The binder covered a mixed surface of strands and loops on its target, a lipoprotein, where a hydrophobic loop lay alongside charged and polar side chains. All structures and binding effects described here were computed, and none should be taken as an experimental finding.

Target sequence, possibly a single domain: MRMLRLLLPGALLLLTACGGDAGLPFSADPLQGCFATGARKPADFRIDREGGQYFVSFSRGDQWQREPNALHKATRSETSRYFRDDAEQIDSALIRMAGGFGIFHFNKDATLKGKASDSDYMALMLIGAGPVYAVKCP

Starting minibinder, 64 residues: MNRKELLKEIEKIIKEIGKYDPEIAEKNMEDYKEMVEEYPDIEEFYLEIAIRHLKGILEYVKSR

The predicted pose of the binder on its target:
């Protein structure tokens, strides 16, 4: 019984590893983190993974407002609807099932409409699609 | 800003984008009209998010 309680610290380390590394650039999941609508600007939104699901939170004042519905991994068919032939260069993407939000991570050497991009990320945020930039979480 | 002012700001930024990239501005206007039709009571907070994104798109098209 006492030995089983001492083994619980290992589970806490796993939880710490999952929750403590926000903002580290070497994350295996390029879709988690903070993002801005301009390079070197404060974060406009963040993506977190909890219990195997992704959630977007928007910056509101000095707080985060989490959207209630989980995002889901986009299929090739879904990404092709937005990016057509350039969708081949997307290695991971999340979309909101009801619409109005999406984030798309492009391969490092990707070109958009034949031109190099200044960001590896594009987002759909209610009106329009455009680049977003990974930034440090505050 | 109230809802009317936020909607006018959105239209203004889309017009400015059109000075640099008419194709992007046309698509943004389509999205705007769809948003207004589908979400007539959308909270101003989300309109503010859309404005920040559109300003980023404007900076992007100006730099290209």

All three binder helices touched target Ile127 in that loop. Helix 3 also reached target Phe58, Arg60 and Asp44.

E43R + G56E was a large predicted loss for binding. Binder loop residue Glu43 had formed a salt bridge with target Arg60, while Gly56 in helix 3 had grazed target Thr37. The mutant could not be placed reliably. Charge repulsion at 43 and crowding at 56 were both plausible causes.

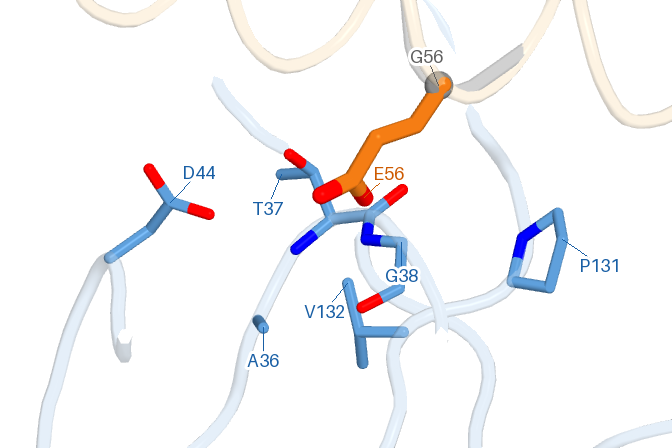
G56E laid onto the earlier pose near target Thr37 and Asp44, with the old residue gray, the new one orange and target residues blue. Here and below, any dashes link polar atoms that lie close in one sampled model; the text counts only contacts that most of the models share.

Comment attached to F45K: seemed to hurt modelled binding badly. Binder Phe45, in helix 3, had rested against target Phe58, Ser59, Arg60 and Gln65. Lysine kept only Arg60, which lost its salt bridge to binder Glu43. A flexible cation probably suited that neighbor poorly.

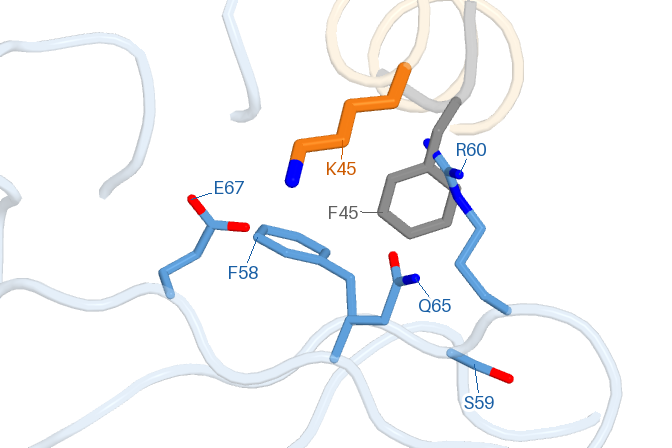
F45K beside target Phe58, Arg60 and Gln65.

The F45L mutant, set against the running best, was a much weaker predicted binder. Leucine retained target Arg60 and Gln65 but lost Phe58 and Ser59, suggesting that in this pose it could not span the patch the ring had covered.

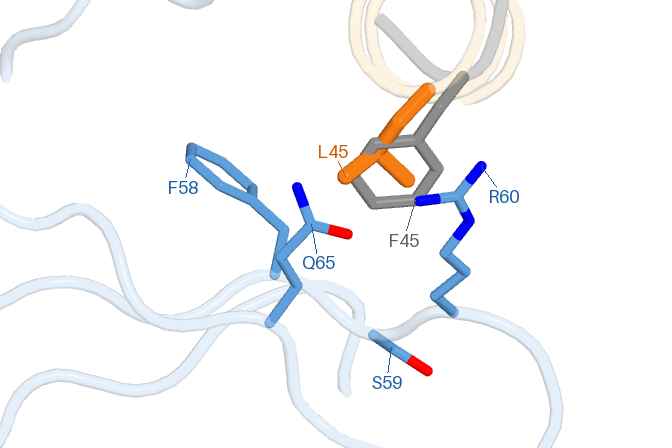
F45L near target Phe58, Ser59, Arg60 and Gln65.

I14Y + F45L was computed to be about binding-neutral. In helix 1, Tyr14 leaned on target Ile127, which isoleucine had only brushed. The pose shifted, and Leu45 reached all of phenylalanine's former partners. Given the result for F45L alone, Tyr14 appeared to compensate, perhaps through that shift. Neither edit was kept.

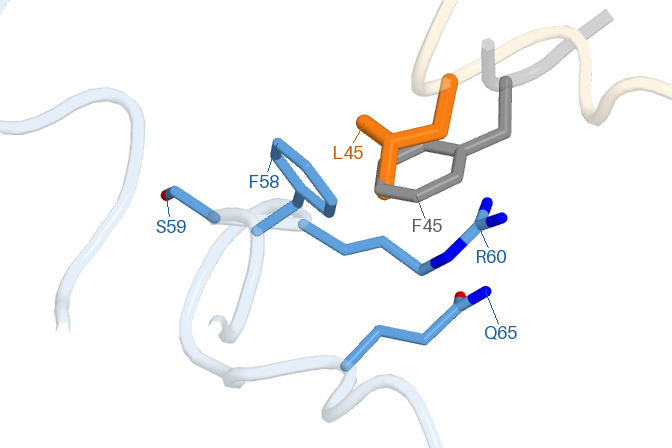
F45L in the double mutant, with target Phe58, Arg60 and Gln65.

Comment attached to R52H: seemed not to matter for predicted binding. In helix 3, arginine's salt bridge to target Asp44 gave way to histidine hydrogen bonds with Asp44 and Thr37, apparently a fair exchange.

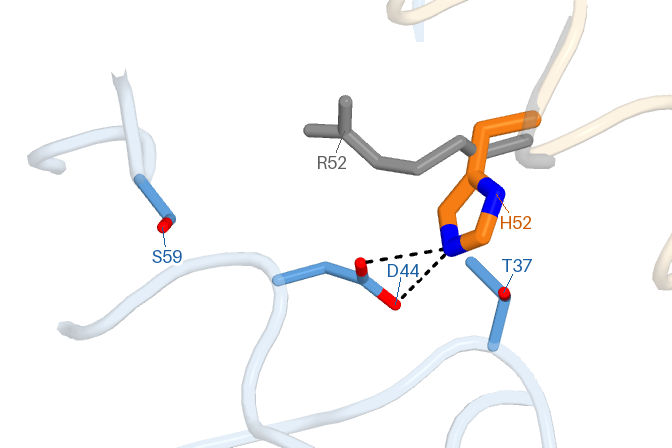
R52H with target Thr37, Asp44 and Ser59.

Against the running best, H53V was expected to bind far more weakly. Binder His53, in helix 3, had hydrogen-bonded to the target backbone at Ala123 and Gly128 and touched Met125 and Gly130. Valine kept only Met125, probably being too short to replace the lost bonds with packing.

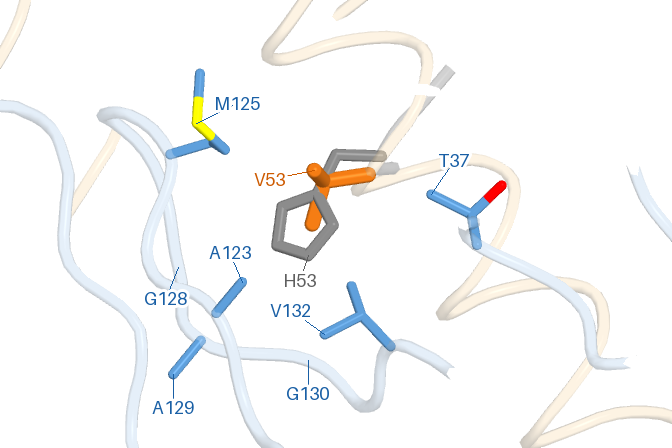
H53V among target Ala123, Met125, Gly128 and Gly130.

F45R + Y60V was a heavy loss for computed binding. It removed the binder rings that had met the target's Phe58 patch and Pro131. No trustworthy pose emerged, and the edits' shares could not be separated, although arginine at 45 recalled the earlier lysine.

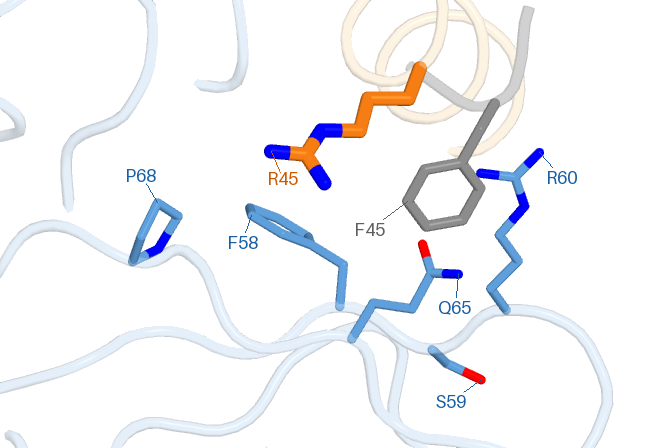
F45R with target Phe58, Arg60 and Gln65.

Comment attached to K27E + R64Q: seemed to help predicted binding. Position 27 in helix 2 had no lasting target contact before or after, and terminal Gln64 retained arginine's hydrogen bond to the target Ala116 backbone. Binder Asp21 gained a salt bridge with target Lys115. Less positive charge on the binder may have helped, but neither edit was isolated. This mutant became the running best.

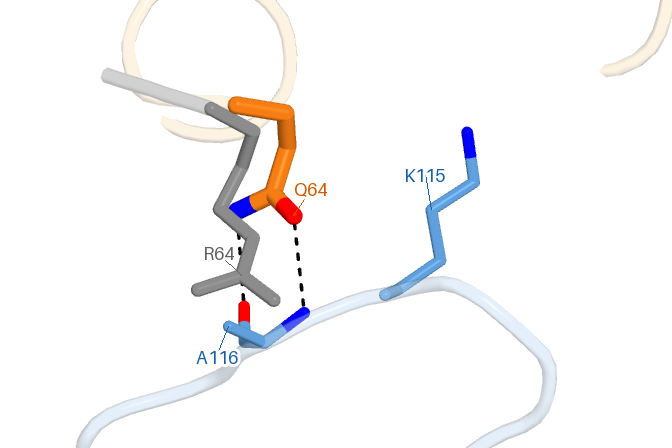
R64Q beside target Lys115 and Ala116.

The Y39L + H53L mutant, set against that new running best, was a roughly equivalent predicted binder. Loop position 39 stayed marginal, brushing target Leu126 instead of Ala98. Leu53 gave up histidine's hydrogen bonds but contacted target Thr37, Leu124, Met125, Ala129 and Gly130, so broader packing may have made up the difference.

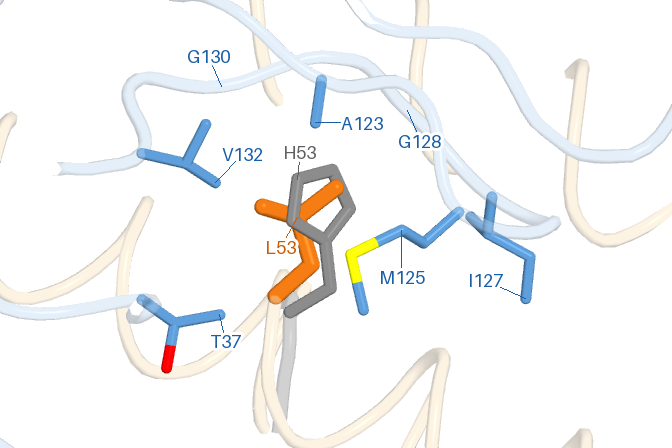
H53L among target Thr37, Met125 and Gly130.

H53F was essentially binding-neutral in the prediction. The ring made no hydrogen bonds but nestled against the target's Thr37, Phe45, Ala123, Leu124 and Met125. Taken with leucine and valine, this suggested that a nonpolar residue could replace histidine if it reached far enough.

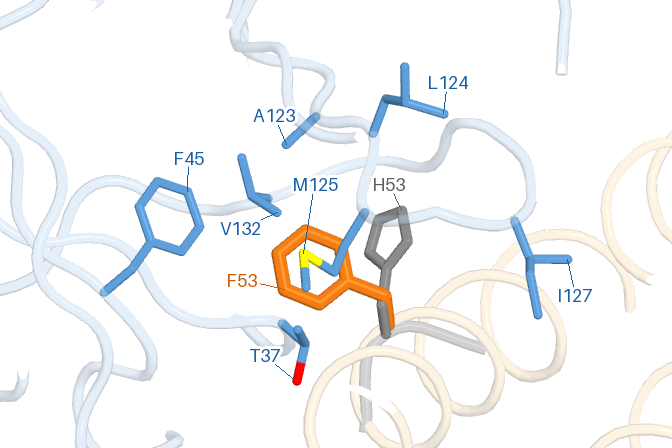
H53F with target Thr37, Phe45, Leu124 and Met125.

Comment attached to R52N: seemed to hurt computed binding severely. Binder Arg52 had lain against target Asp44 and formed a salt bridge with it, and the mutant had no dependable pose. Since histidine had been tolerated, asparagine's shorter reach seemed a likelier cause than lost charge alone.

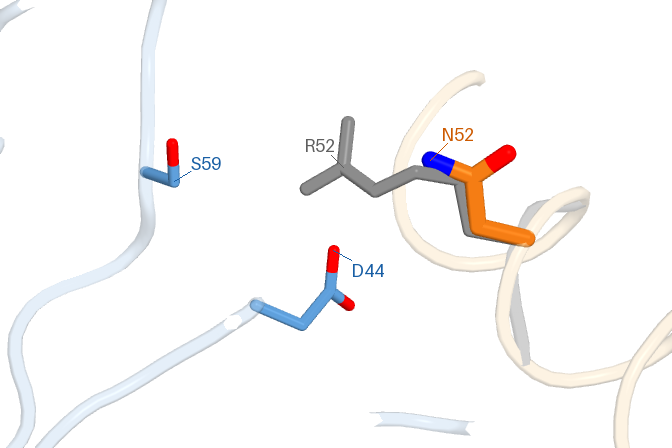
R52N laid onto the earlier pose, near target Asp44 and Ser59.

The E23Q + L54E mutant was predicted to bind about as well as the running best. Position 23 in helix 2 remained without a steady target partner. In helix 3, Glu54 touched target Ile127 as leucine had, perhaps through its methylene groups. Nearby, binder Asn28 gained contact with Ile127 while Ala50 lost it.

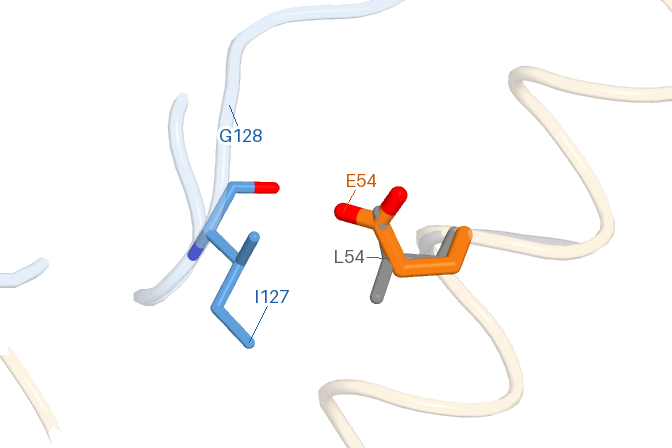
L54E beside target Ile127 and Gly128.

Y32F was neutral for modelled binding. Either ring at this helix 2 position lay against target Ile127, so the hydroxyl appeared dispensable.

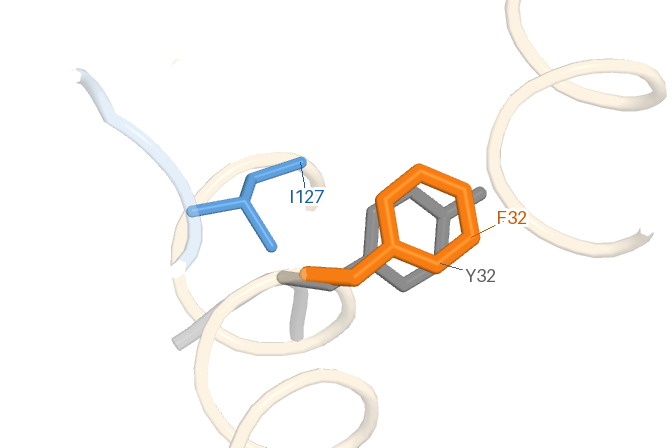
Y32F next to target Ile127.

Comment attached to A50N: seemed to help predicted binding greatly. Ala50 in helix 3 had offered only nonpolar contact to target Leu126 and Ile127. Asparagine hydrogen-bonded to the backbone of both and still touched Ile127. Even a hydrophobic loop has polar backbone groups, and satisfying them probably outweighed losses elsewhere, including binder Asp21's salt bridge. A50N joined K27E + R64Q in the running best.

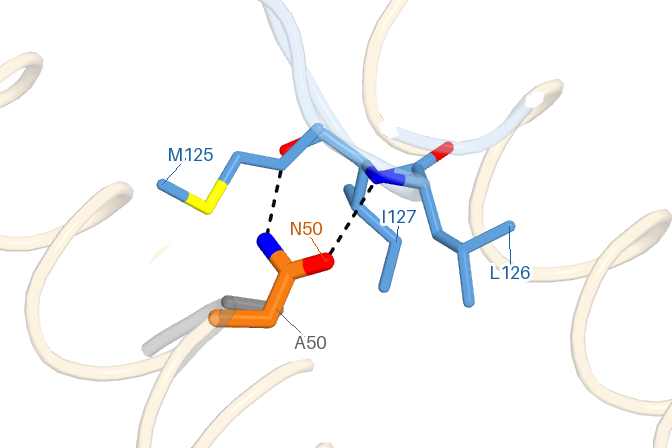
A50N with target Met125, Leu126 and Ile127.

The N50L mutant, set against this running best, was a far weaker binder in the model. Leucine touched target Leu126 and Ile127 but could not bond to their backbone, and binder Ile10 and Tyr32 lost hold of Ile127. This supported the inference that asparagine's value lay in its hydrogen bonds rather than its bulk.

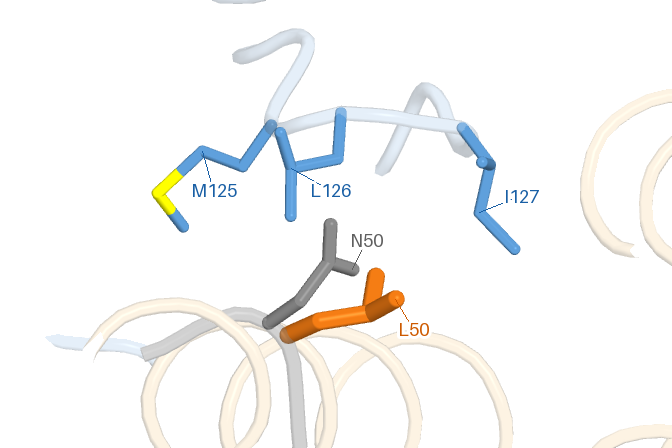
N50L with target Met125, Leu126 and Ile127.

Y39N + F45K was a predicted loss for binding. Binder Tyr39 had settled against target Leu126 once Asn50 was present, and Asn39 gave up that contact. Lys45 touched target Arg60 and hydrogen-bonded to Gln65, but lost Phe58 and Ser59. Binder Glu43's salt bridge again disappeared. Either edit could have contributed.

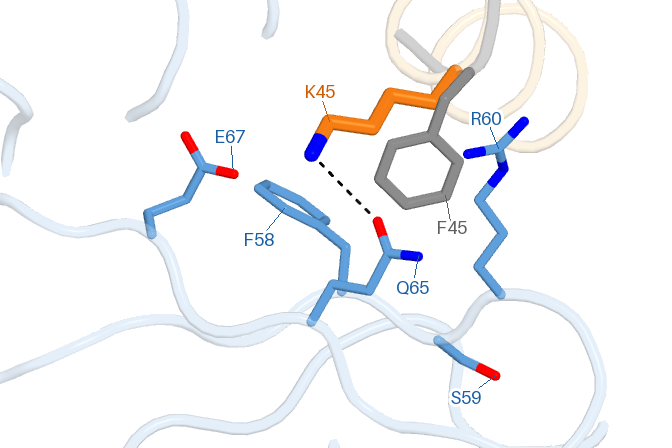
F45K in the double mutant, near target Phe58, Arg60 and Gln65.

Comment attached to I10H + Y46A: seemed to hurt modelled binding. In helix 1, His10 scarcely reached target Ile127, where isoleucine had rested. In helix 3, Ala46 lost tyrosine's hydrogen bonds to target Gln65 and Glu67 and merely grazed Leu126. Nonpolar and polar contacts went together, leaving their shares unresolved.

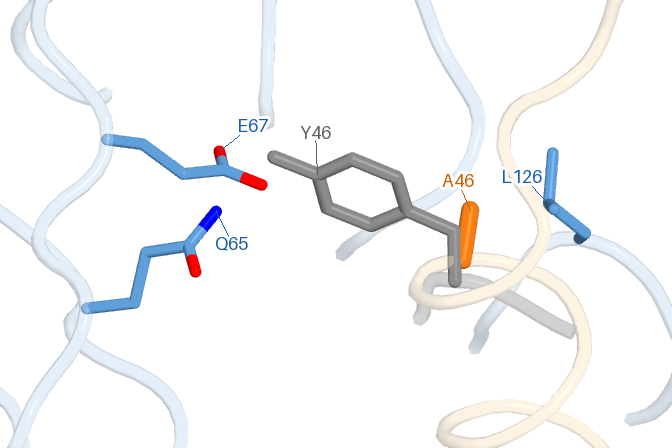
Y46A with target Gln65, Glu67 and Leu126.

Compared with the running best, D31Y was a weaker predicted binder. Asp31 in helix 2 had touched target Ile127 and hydrogen-bonded to the Gly128 backbone. Tyrosine kept Ile127 and added target Leu124, but the bond to Gly128 vanished, as did the one from binder His53. Extra packing apparently did not repay those losses.

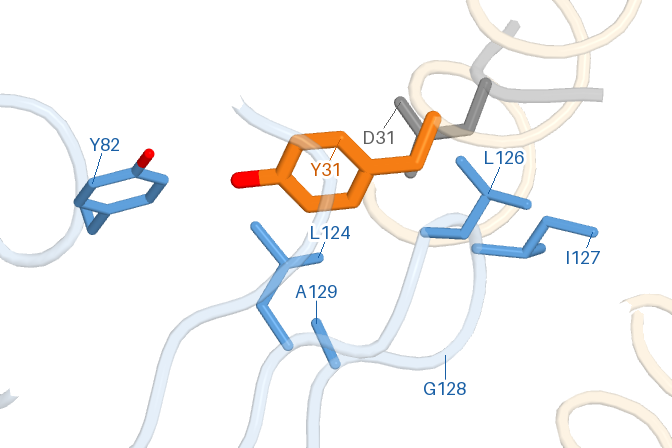
D31Y near target Leu124, Ile127 and Gly128.

The best design overall carried K27E + A50N + R64Q. It was predicted to bind far better than the start, with a confidently modelled interface.

Final sequence: MNRKELLKEIEKIIKEIGKYDPEIAEENMEDYKEMVEEYPDIEEFYLEINIRHLKGILEYVKSQ

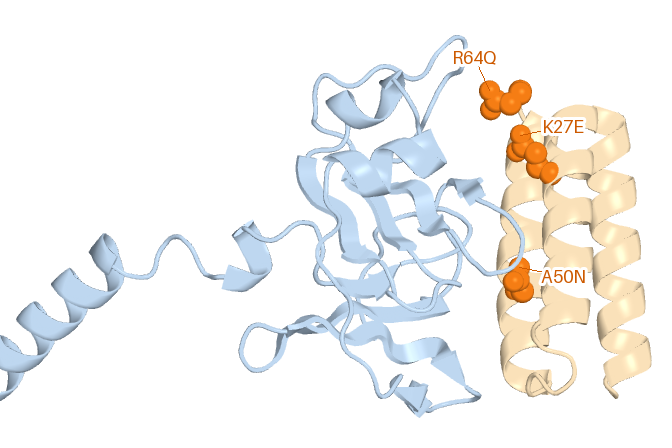
The final complex, with the target pale blue, the binder pale orange and the side chains changed by K27E + A50N + R64Q as orange spheres.

The predictions favored a binder that met both the side chains and the backbone of the target's Leu126 to Gly128 stretch. Binder Ile10, Tyr32, Met35, Tyr39 and Leu54 supplied the nonpolar cover, while Asn50 and Asp31 supplied short hydrogen-bonding side chains. Asn50 was the clearest single gain. Phenylalanine was tolerated at 32, as was glutamate at 54 in a double mutant, and Glu27 and Gln64 were supported only as a pair.

Along helix 3, the predictions favored phenylalanine at 45 over the target's Phe58 patch, arginine or histidine at 52 to reach target Asp44, and histidine or a sizeable nonpolar residue at 53. Evidence for keeping binder Glu43, Tyr46, Gly56 and Tyr60 came only from paired edits. The changes to avoid were positive charge near target Arg60, leucine at 45 without a compensating edit, short side chains at 52 or 53, and bulky replacements at 31 or 50 that gave up hydrogen bonds to the target backbone.